# Side-chain substitutions in a minibinder for a bacterial NUDIX protein

An exposed strand flanked by polar loops poses an awkward chemical problem: its backbone offers hydrogen bonds, but the surrounding charged side chains are already well served by water. This site on a bacterial NUDIX domain-containing protein was the target for a ranked series of variants of a 77-residue minibinder. All structures were modeled, so every binding effect is a prediction rather than a measurement.

Target sequence: MAISDYLKDLRSKVGHQLLHIPSVAAIVRDEKNRILLQKTSEDVWSLPAGAIELGETPAQAVIREVWEETNLIVRPRRVAGVFGGENGFHFKYKNGDAVEYVVILFECETVGGELGGRNDETFELEYFPPEKMPKLPINYPHELFLHSADKTYFEWNEKWLEELK

Starting binder: GVPVHFPPSPALQIEIEKLEKILNKAQAAEQDSKKYEKYRKKLKKRAKKVAKEFGVSVTLVNQHDGRLVLVMRRVLR

Predicted starting complex, target first:
């Protein structure tokens, strides 16, 4: 609650300036390996996701966001990947606000709750088999949805070392 | 159906009944994607108005058996 006010307050002080926003997203699977997606007011399917609020750990944030958006209670099991940077995580909104997300993607296990949103932003909830998933606004590697894996993904290019002399 | 996880006021109950009628039309149209989208959009629009007026969340859940369920809860913030 107070933390969404934090971002509003920050914007009132910095205007449209590019901001780094630490955030989380959740892979929530059912017993048939289908992935839970939400559809918001923008009519676009996405993972349960949101900004990490002041004072929260990333794990606390992902638990809260899944609960607020889907009413499910989840236990984060592992970090499936960490994402960020200009390619795919830098957005400019119609109002001129510029953001760049750092996303910690969690593999989560449902331990309670029954589907249904708890806020006024999520309108539609559905589990999709990985092969039938709609296109997401963030292009996560599709392999992350096919199977739960033990490795944590991060983008890597050996050429980045060559640029450091 | 429209499961409601709190006792609704009489005014809200009227809106629940209207939402259920639209939901049933969307369910009946599942084999006609154009008709389905028409009723889904109508459902979304009215659900959004009800959510704002009564301080509730209204969420369409697509069950794997093909059933559509419209879940209503109090907004907690």

At the start, the binder's second strand paired with the backbone of target F123 and L125, while its second helix lay against target S41, D43 and F123. Each trial altered the incumbent, the best design up to that point. Residues belong to the binder unless labeled as the target's.

## 1. L43H

Grafting L43H onto the starting design left its predicted grip about the same. L43, in the second helix, only grazed target F123, and histidine found no lasting contact. Neighboring contacts shifted, with K48 replacing K44 and L60 against target F123, but to no net benefit. Leucine stayed.

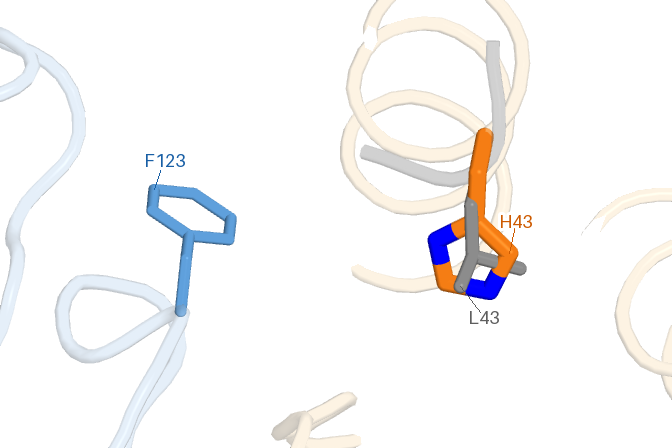
L43H near target F123, with the old side chain in gray, the new one in orange and the target in blue. In every panel, a dashed line is a polar contact in that particular model; only those that persist from model to model count as bonds in the text.

## 2. K48T

Carrying K48T, the binder roughly matched the incumbent in modeled binding. This second-helix lysine merely brushed target S41, and threonine had no steady partner, so there was apparently little to lose. K48 was retained.

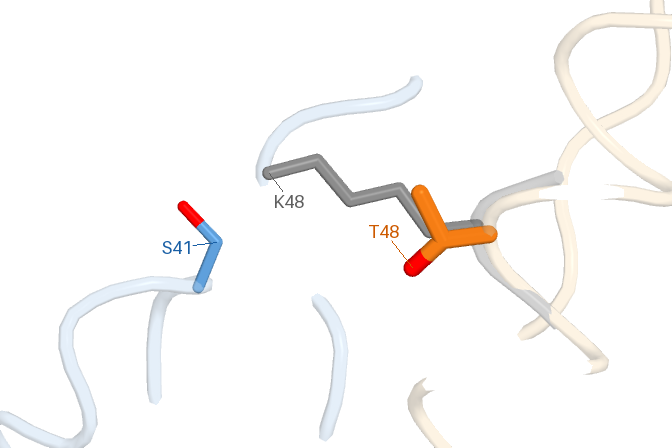
K48T near target S41.

## 3. V75L

With V75L, the binder was predicted to bind more readily and became the incumbent. The loop valine had scarcely reached target R118, whereas leucine rested against target N119 and D120. Its extra carbon probably supplied the reach to meet this target loop.

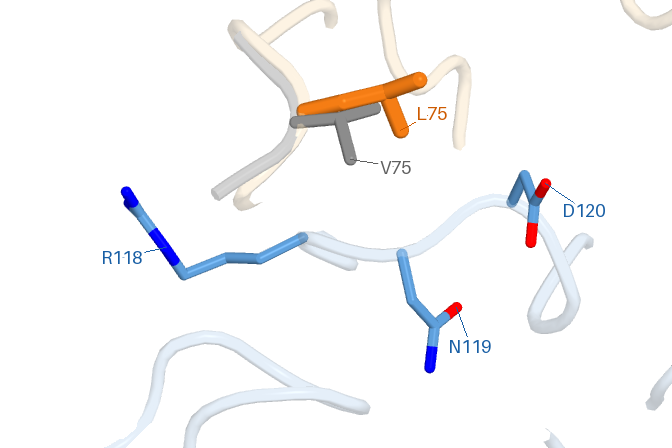
V75L with target R118, N119 and D120.

## 4. L60F

Following L60F, computed binding was essentially unaltered, and leucine stayed. Both residues paired the second strand with target F123 and L125 through backbone hydrogen bonds. Phenylalanine kept the packing against target E124 but not F123, and R40 lost its salt bridge to target D43. The preserved backbone pairing may have mattered more.

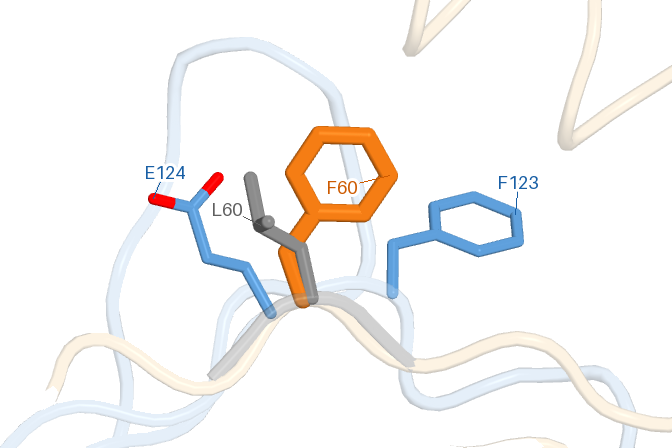
L60F with target F123 and E124.

## 5. Q31R

Grafting Q31R onto the incumbent improved its predicted grip, and the substitution was kept. The loop glutamine had no stable target contact, while arginine formed a salt bridge with target E126. A longer, positive side chain plausibly brought this carboxylate within range.

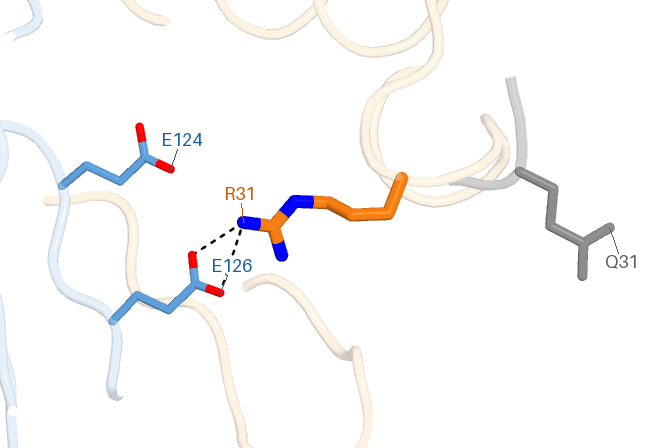
Q31R with target E124 and E126, the old binder superimposed on the new pose.

## 6. K44W

Carrying K44W, the binder was about unchanged in predicted binding, so lysine remained. From the second helix, K44 had made a salt bridge to target D43 and a hydrogen bond to the backbone of target S41. Tryptophan gave up both but still lay against target S41 and F123, suggesting that packing could suffice here.

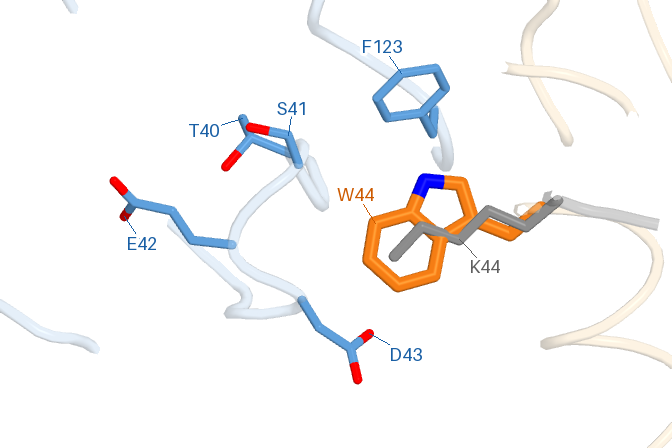
K44W with target S41, D43 and F123.

## 7. N62R

With N62R, the binder was expected to bind more readily and took over as incumbent. The second-strand asparagine had hydrogen-bonded to target E124 and E126. Arginine exchanged those bonds for a salt bridge to target E126 while preserving the backbone pairing with target L125. A full positive charge seemed to suit this acidic patch better than a neutral amide.

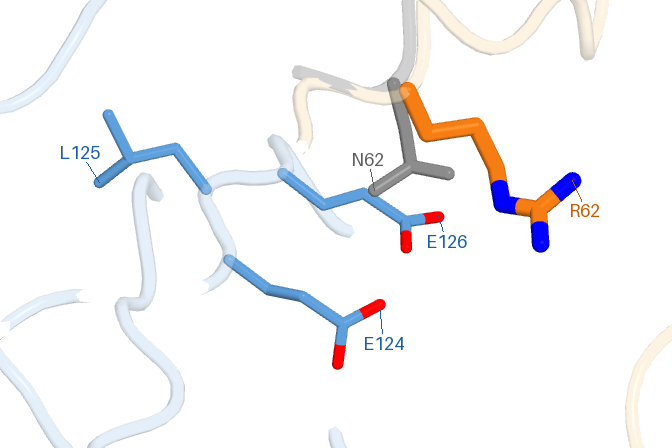
N62R with target E124, L125 and E126.

## 8. A51Q

Following A51Q, modeled binding was enhanced, and glutamine was carried forward. The second-helix alanine had no persistent contact. Glutamine leaned on target D120 and hydrogen-bonded to its backbone, while A47 settled against target F123. The amide probably helped tie the helix to the target loop.

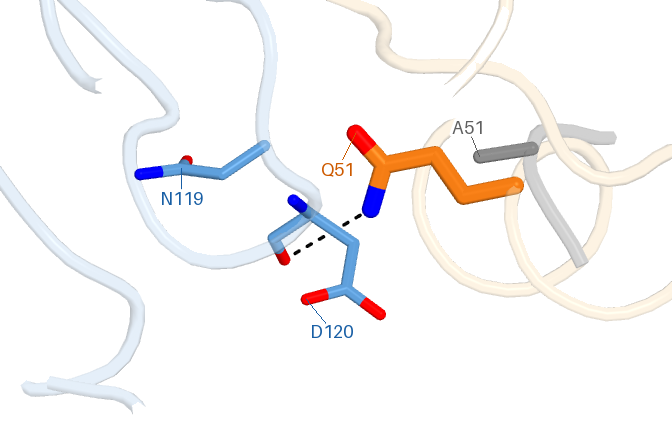
A51Q with target N119 and D120.

## 9. Q51Y

Grafting Q51Y onto the incumbent loosened its predicted grip, so glutamine stayed. Tyrosine lay against target N119 and D120 but lacked the hydrogen bond to the backbone, and L75 lost its contact with target N119. Added bulk was apparently no replacement for a well-placed amide.

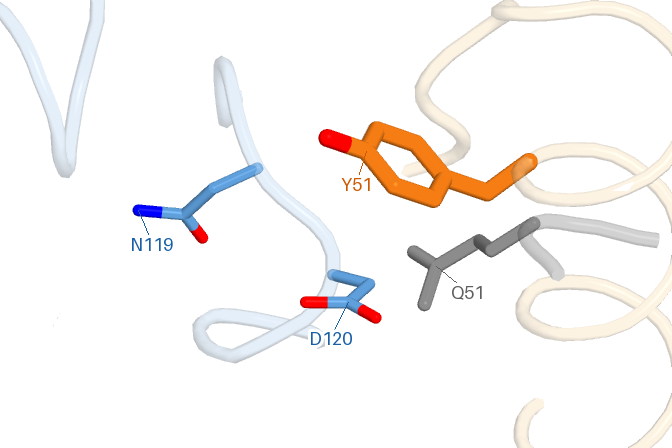
Q51Y with target N119 and D120.

## 10. K44G

Carrying K44G, the binder was impaired in computed binding and was set aside. Glycine retained none of lysine's contacts with target S41, D43 and F123. Since tryptophan had been tolerated, lost packing was a likelier cause than lost charge alone. Glycine may also have destabilized the helix.

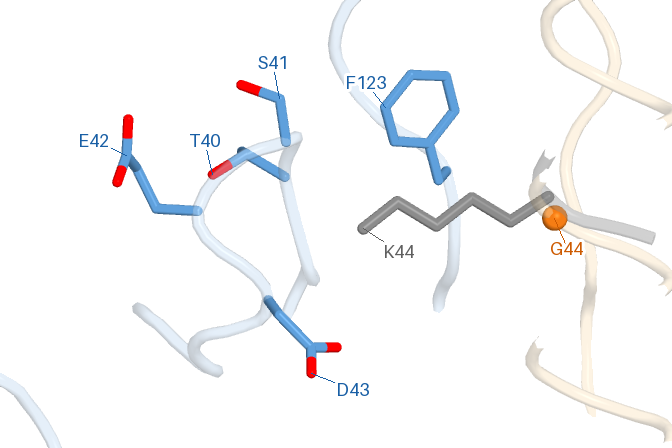
K44G with target S41, D43 and F123.

## 11. P3K and V58A

With P3K and V58A together, the binder was predicted to bind more readily, and both were kept. In the first strand, lysine formed a salt bridge to target E114 where proline had no steady contact. In the second, alanine only skimmed target T122 and F123, as valine had. A47 lost its packing against target F123. The salt bridge offered a plausible explanation, but neither substitution was tested alone.

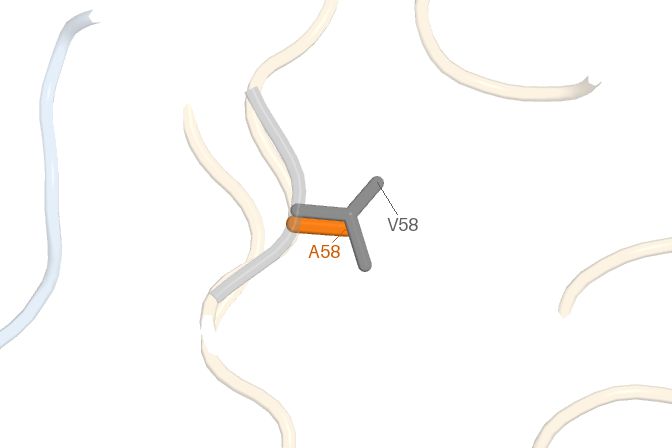
V58A, with no target residue near enough to be drawn.

## 12. S57A

Following S57A, predicted binding was much the same, and serine stayed. Alanine dropped this second-strand residue's hydrogen bond to the backbone of target G117, but packed against target N119 as well as R118. Either the bond contributed little or the new contact offset its loss.

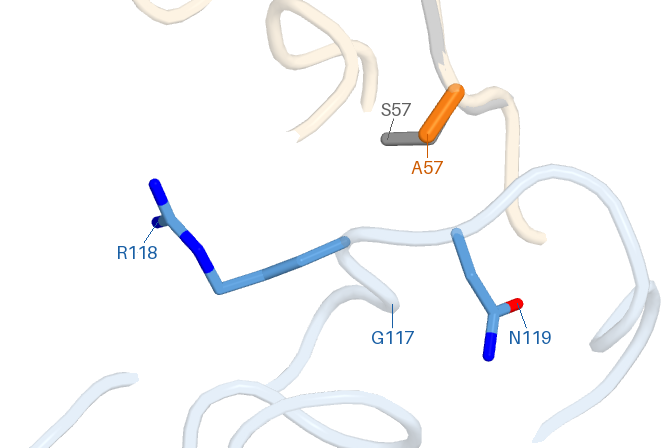
S57A with target G117, R118 and N119.

## 13. L75E

Grafting L75E onto the incumbent weakened its modeled grip, and leucine was retained. Glutamate surrendered the packing against target N119 and D120 and placed a negative charge near the latter. Q51 also lost its hydrogen bond there. Repulsion and lost contact probably both contributed.

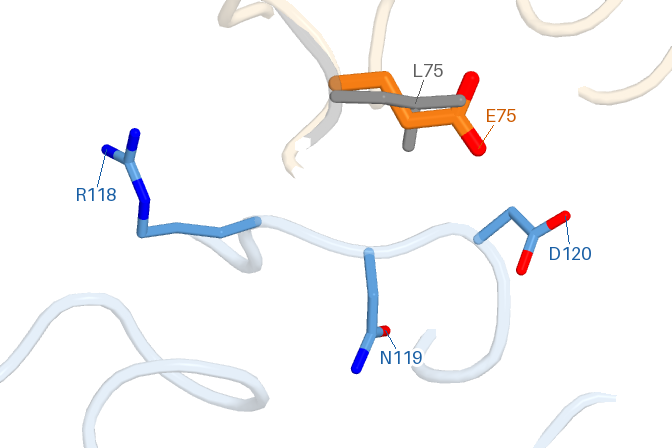
L75E with target R118, N119 and D120.

## 14. R73S

Carrying R73S, the binder fell behind the incumbent in predicted binding. The third-strand arginine had rested on target N71 and hydrogen-bonded to the backbone of target E114, whereas serine hardly reached target G117. Arginine stayed, its contacts apparently outweighing any repulsion from nearby target R118.

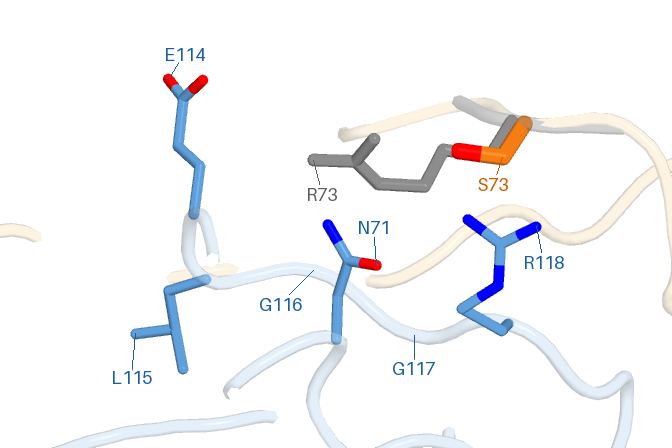
R73S with target N71, E114, G117 and R118.

## 15. H5Y

With H5Y, the binder was expected to bind about as before, and histidine remained. Tyrosine turned this loop position's glancing contact with target E114 into a hydrogen bond. The contacts did not explain why that brought no gain.

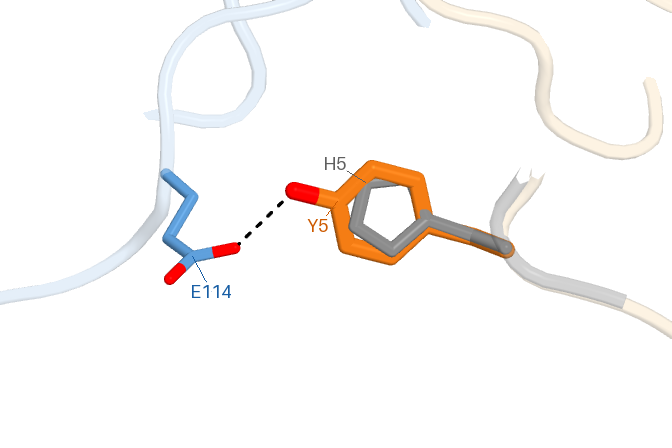
H5Y near target E114.

## 16. H64G

Following H64G, computed binding was effectively unaltered. The loop histidine had lain against target R34, which glycine only brushed, so that packing appeared dispensable. The incumbent kept H64.

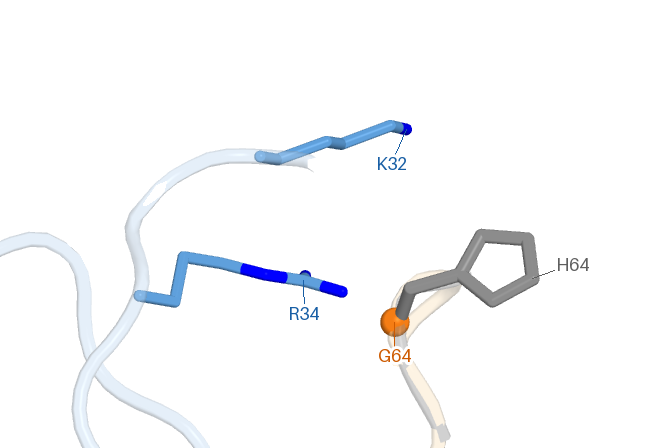
H64G with target K32 and R34.

## 17. K44M

Grafting K44M onto the incumbent left its predicted grip about unchanged, and lysine stayed. Methionine preserved only the packing against target F123. Lysine, tryptophan and methionine all made that contact and glycine did not, which pointed to it as this position's main contribution.

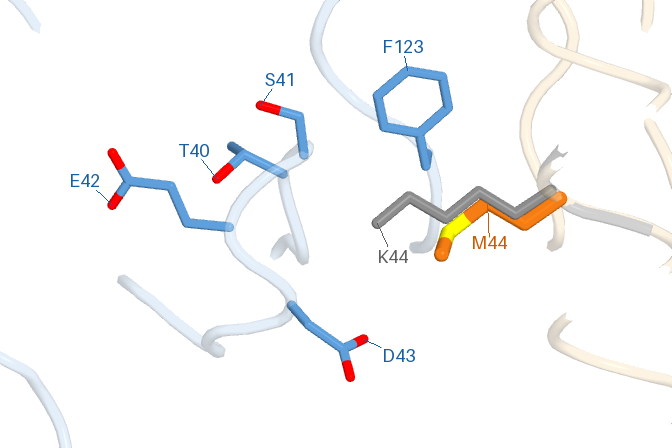
K44M with target S41, D43 and F123.

## 18. L43I

Carrying L43I, the binder was about level with the incumbent in modeled binding, so leucine remained. Like histidine earlier, isoleucine lost the faint touch on target F123 without evident cost, consistent with a peripheral position.

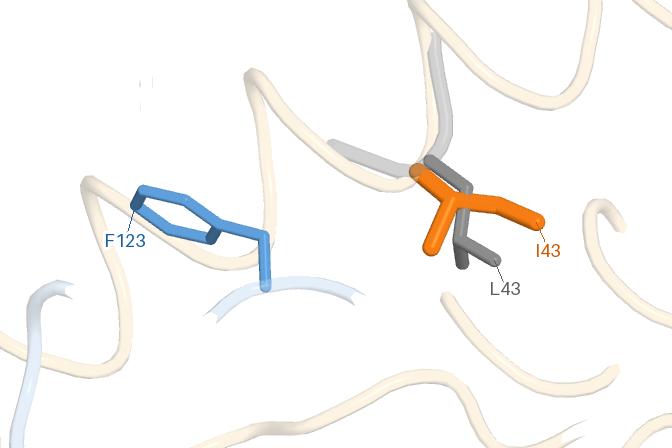
L43I near target F123.

## The resulting design

The best design came from trial 11 and carried P3K, Q31R, A51Q, V58A, N62R and V75L. Its predicted binding was far better than that of the start, and its interface was modeled with confidence.

Final binder: GVKVHFPPSPALQIEIEKLEKILNKAQAAERDSKKYEKYRKKLKKRAKKVQKEFGVSATLVRQHDGRLVLVMRRLLR

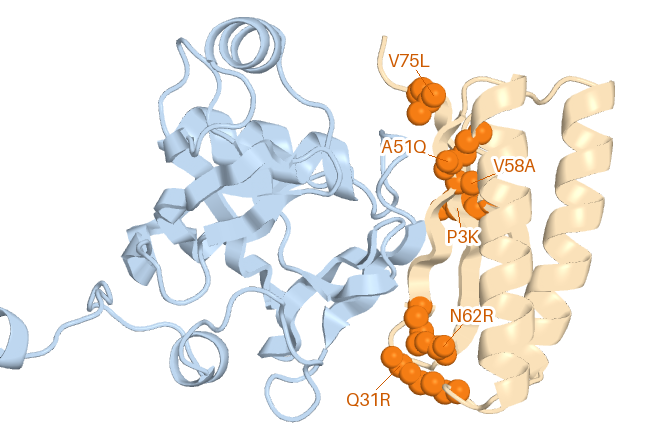
The final complex, with the target in pale blue, the binder in pale orange and the side chains that differ from the start as orange spheres.

## What this target wants from a binder

The predictions favored a binder built around backbone pairing, from positions 60 and 62 to target F123 and L125, with positive side chains facing the nearby acids. Arginine at 31 and at 62 each helped, both reaching target E126. Lysine at 3 fitted the same pattern at target E114, although its effect was not separated from that of V58A.

At target N119 and D120, the models favored leucine at 75 for packing and glutamine at 51 for a hydrogen bond to the backbone. Position 44 appeared to need a side chain long enough to meet target F123, charged or not, and position 73 favored arginine's reach toward target N71 and E114. The substitutions tried at 5, 43, 48, 57, 60 and 64 made little difference. The predictions argued against an acid at 75, tyrosine in place of glutamine at 51, and cutting back to glycine at 44 or serine at 73.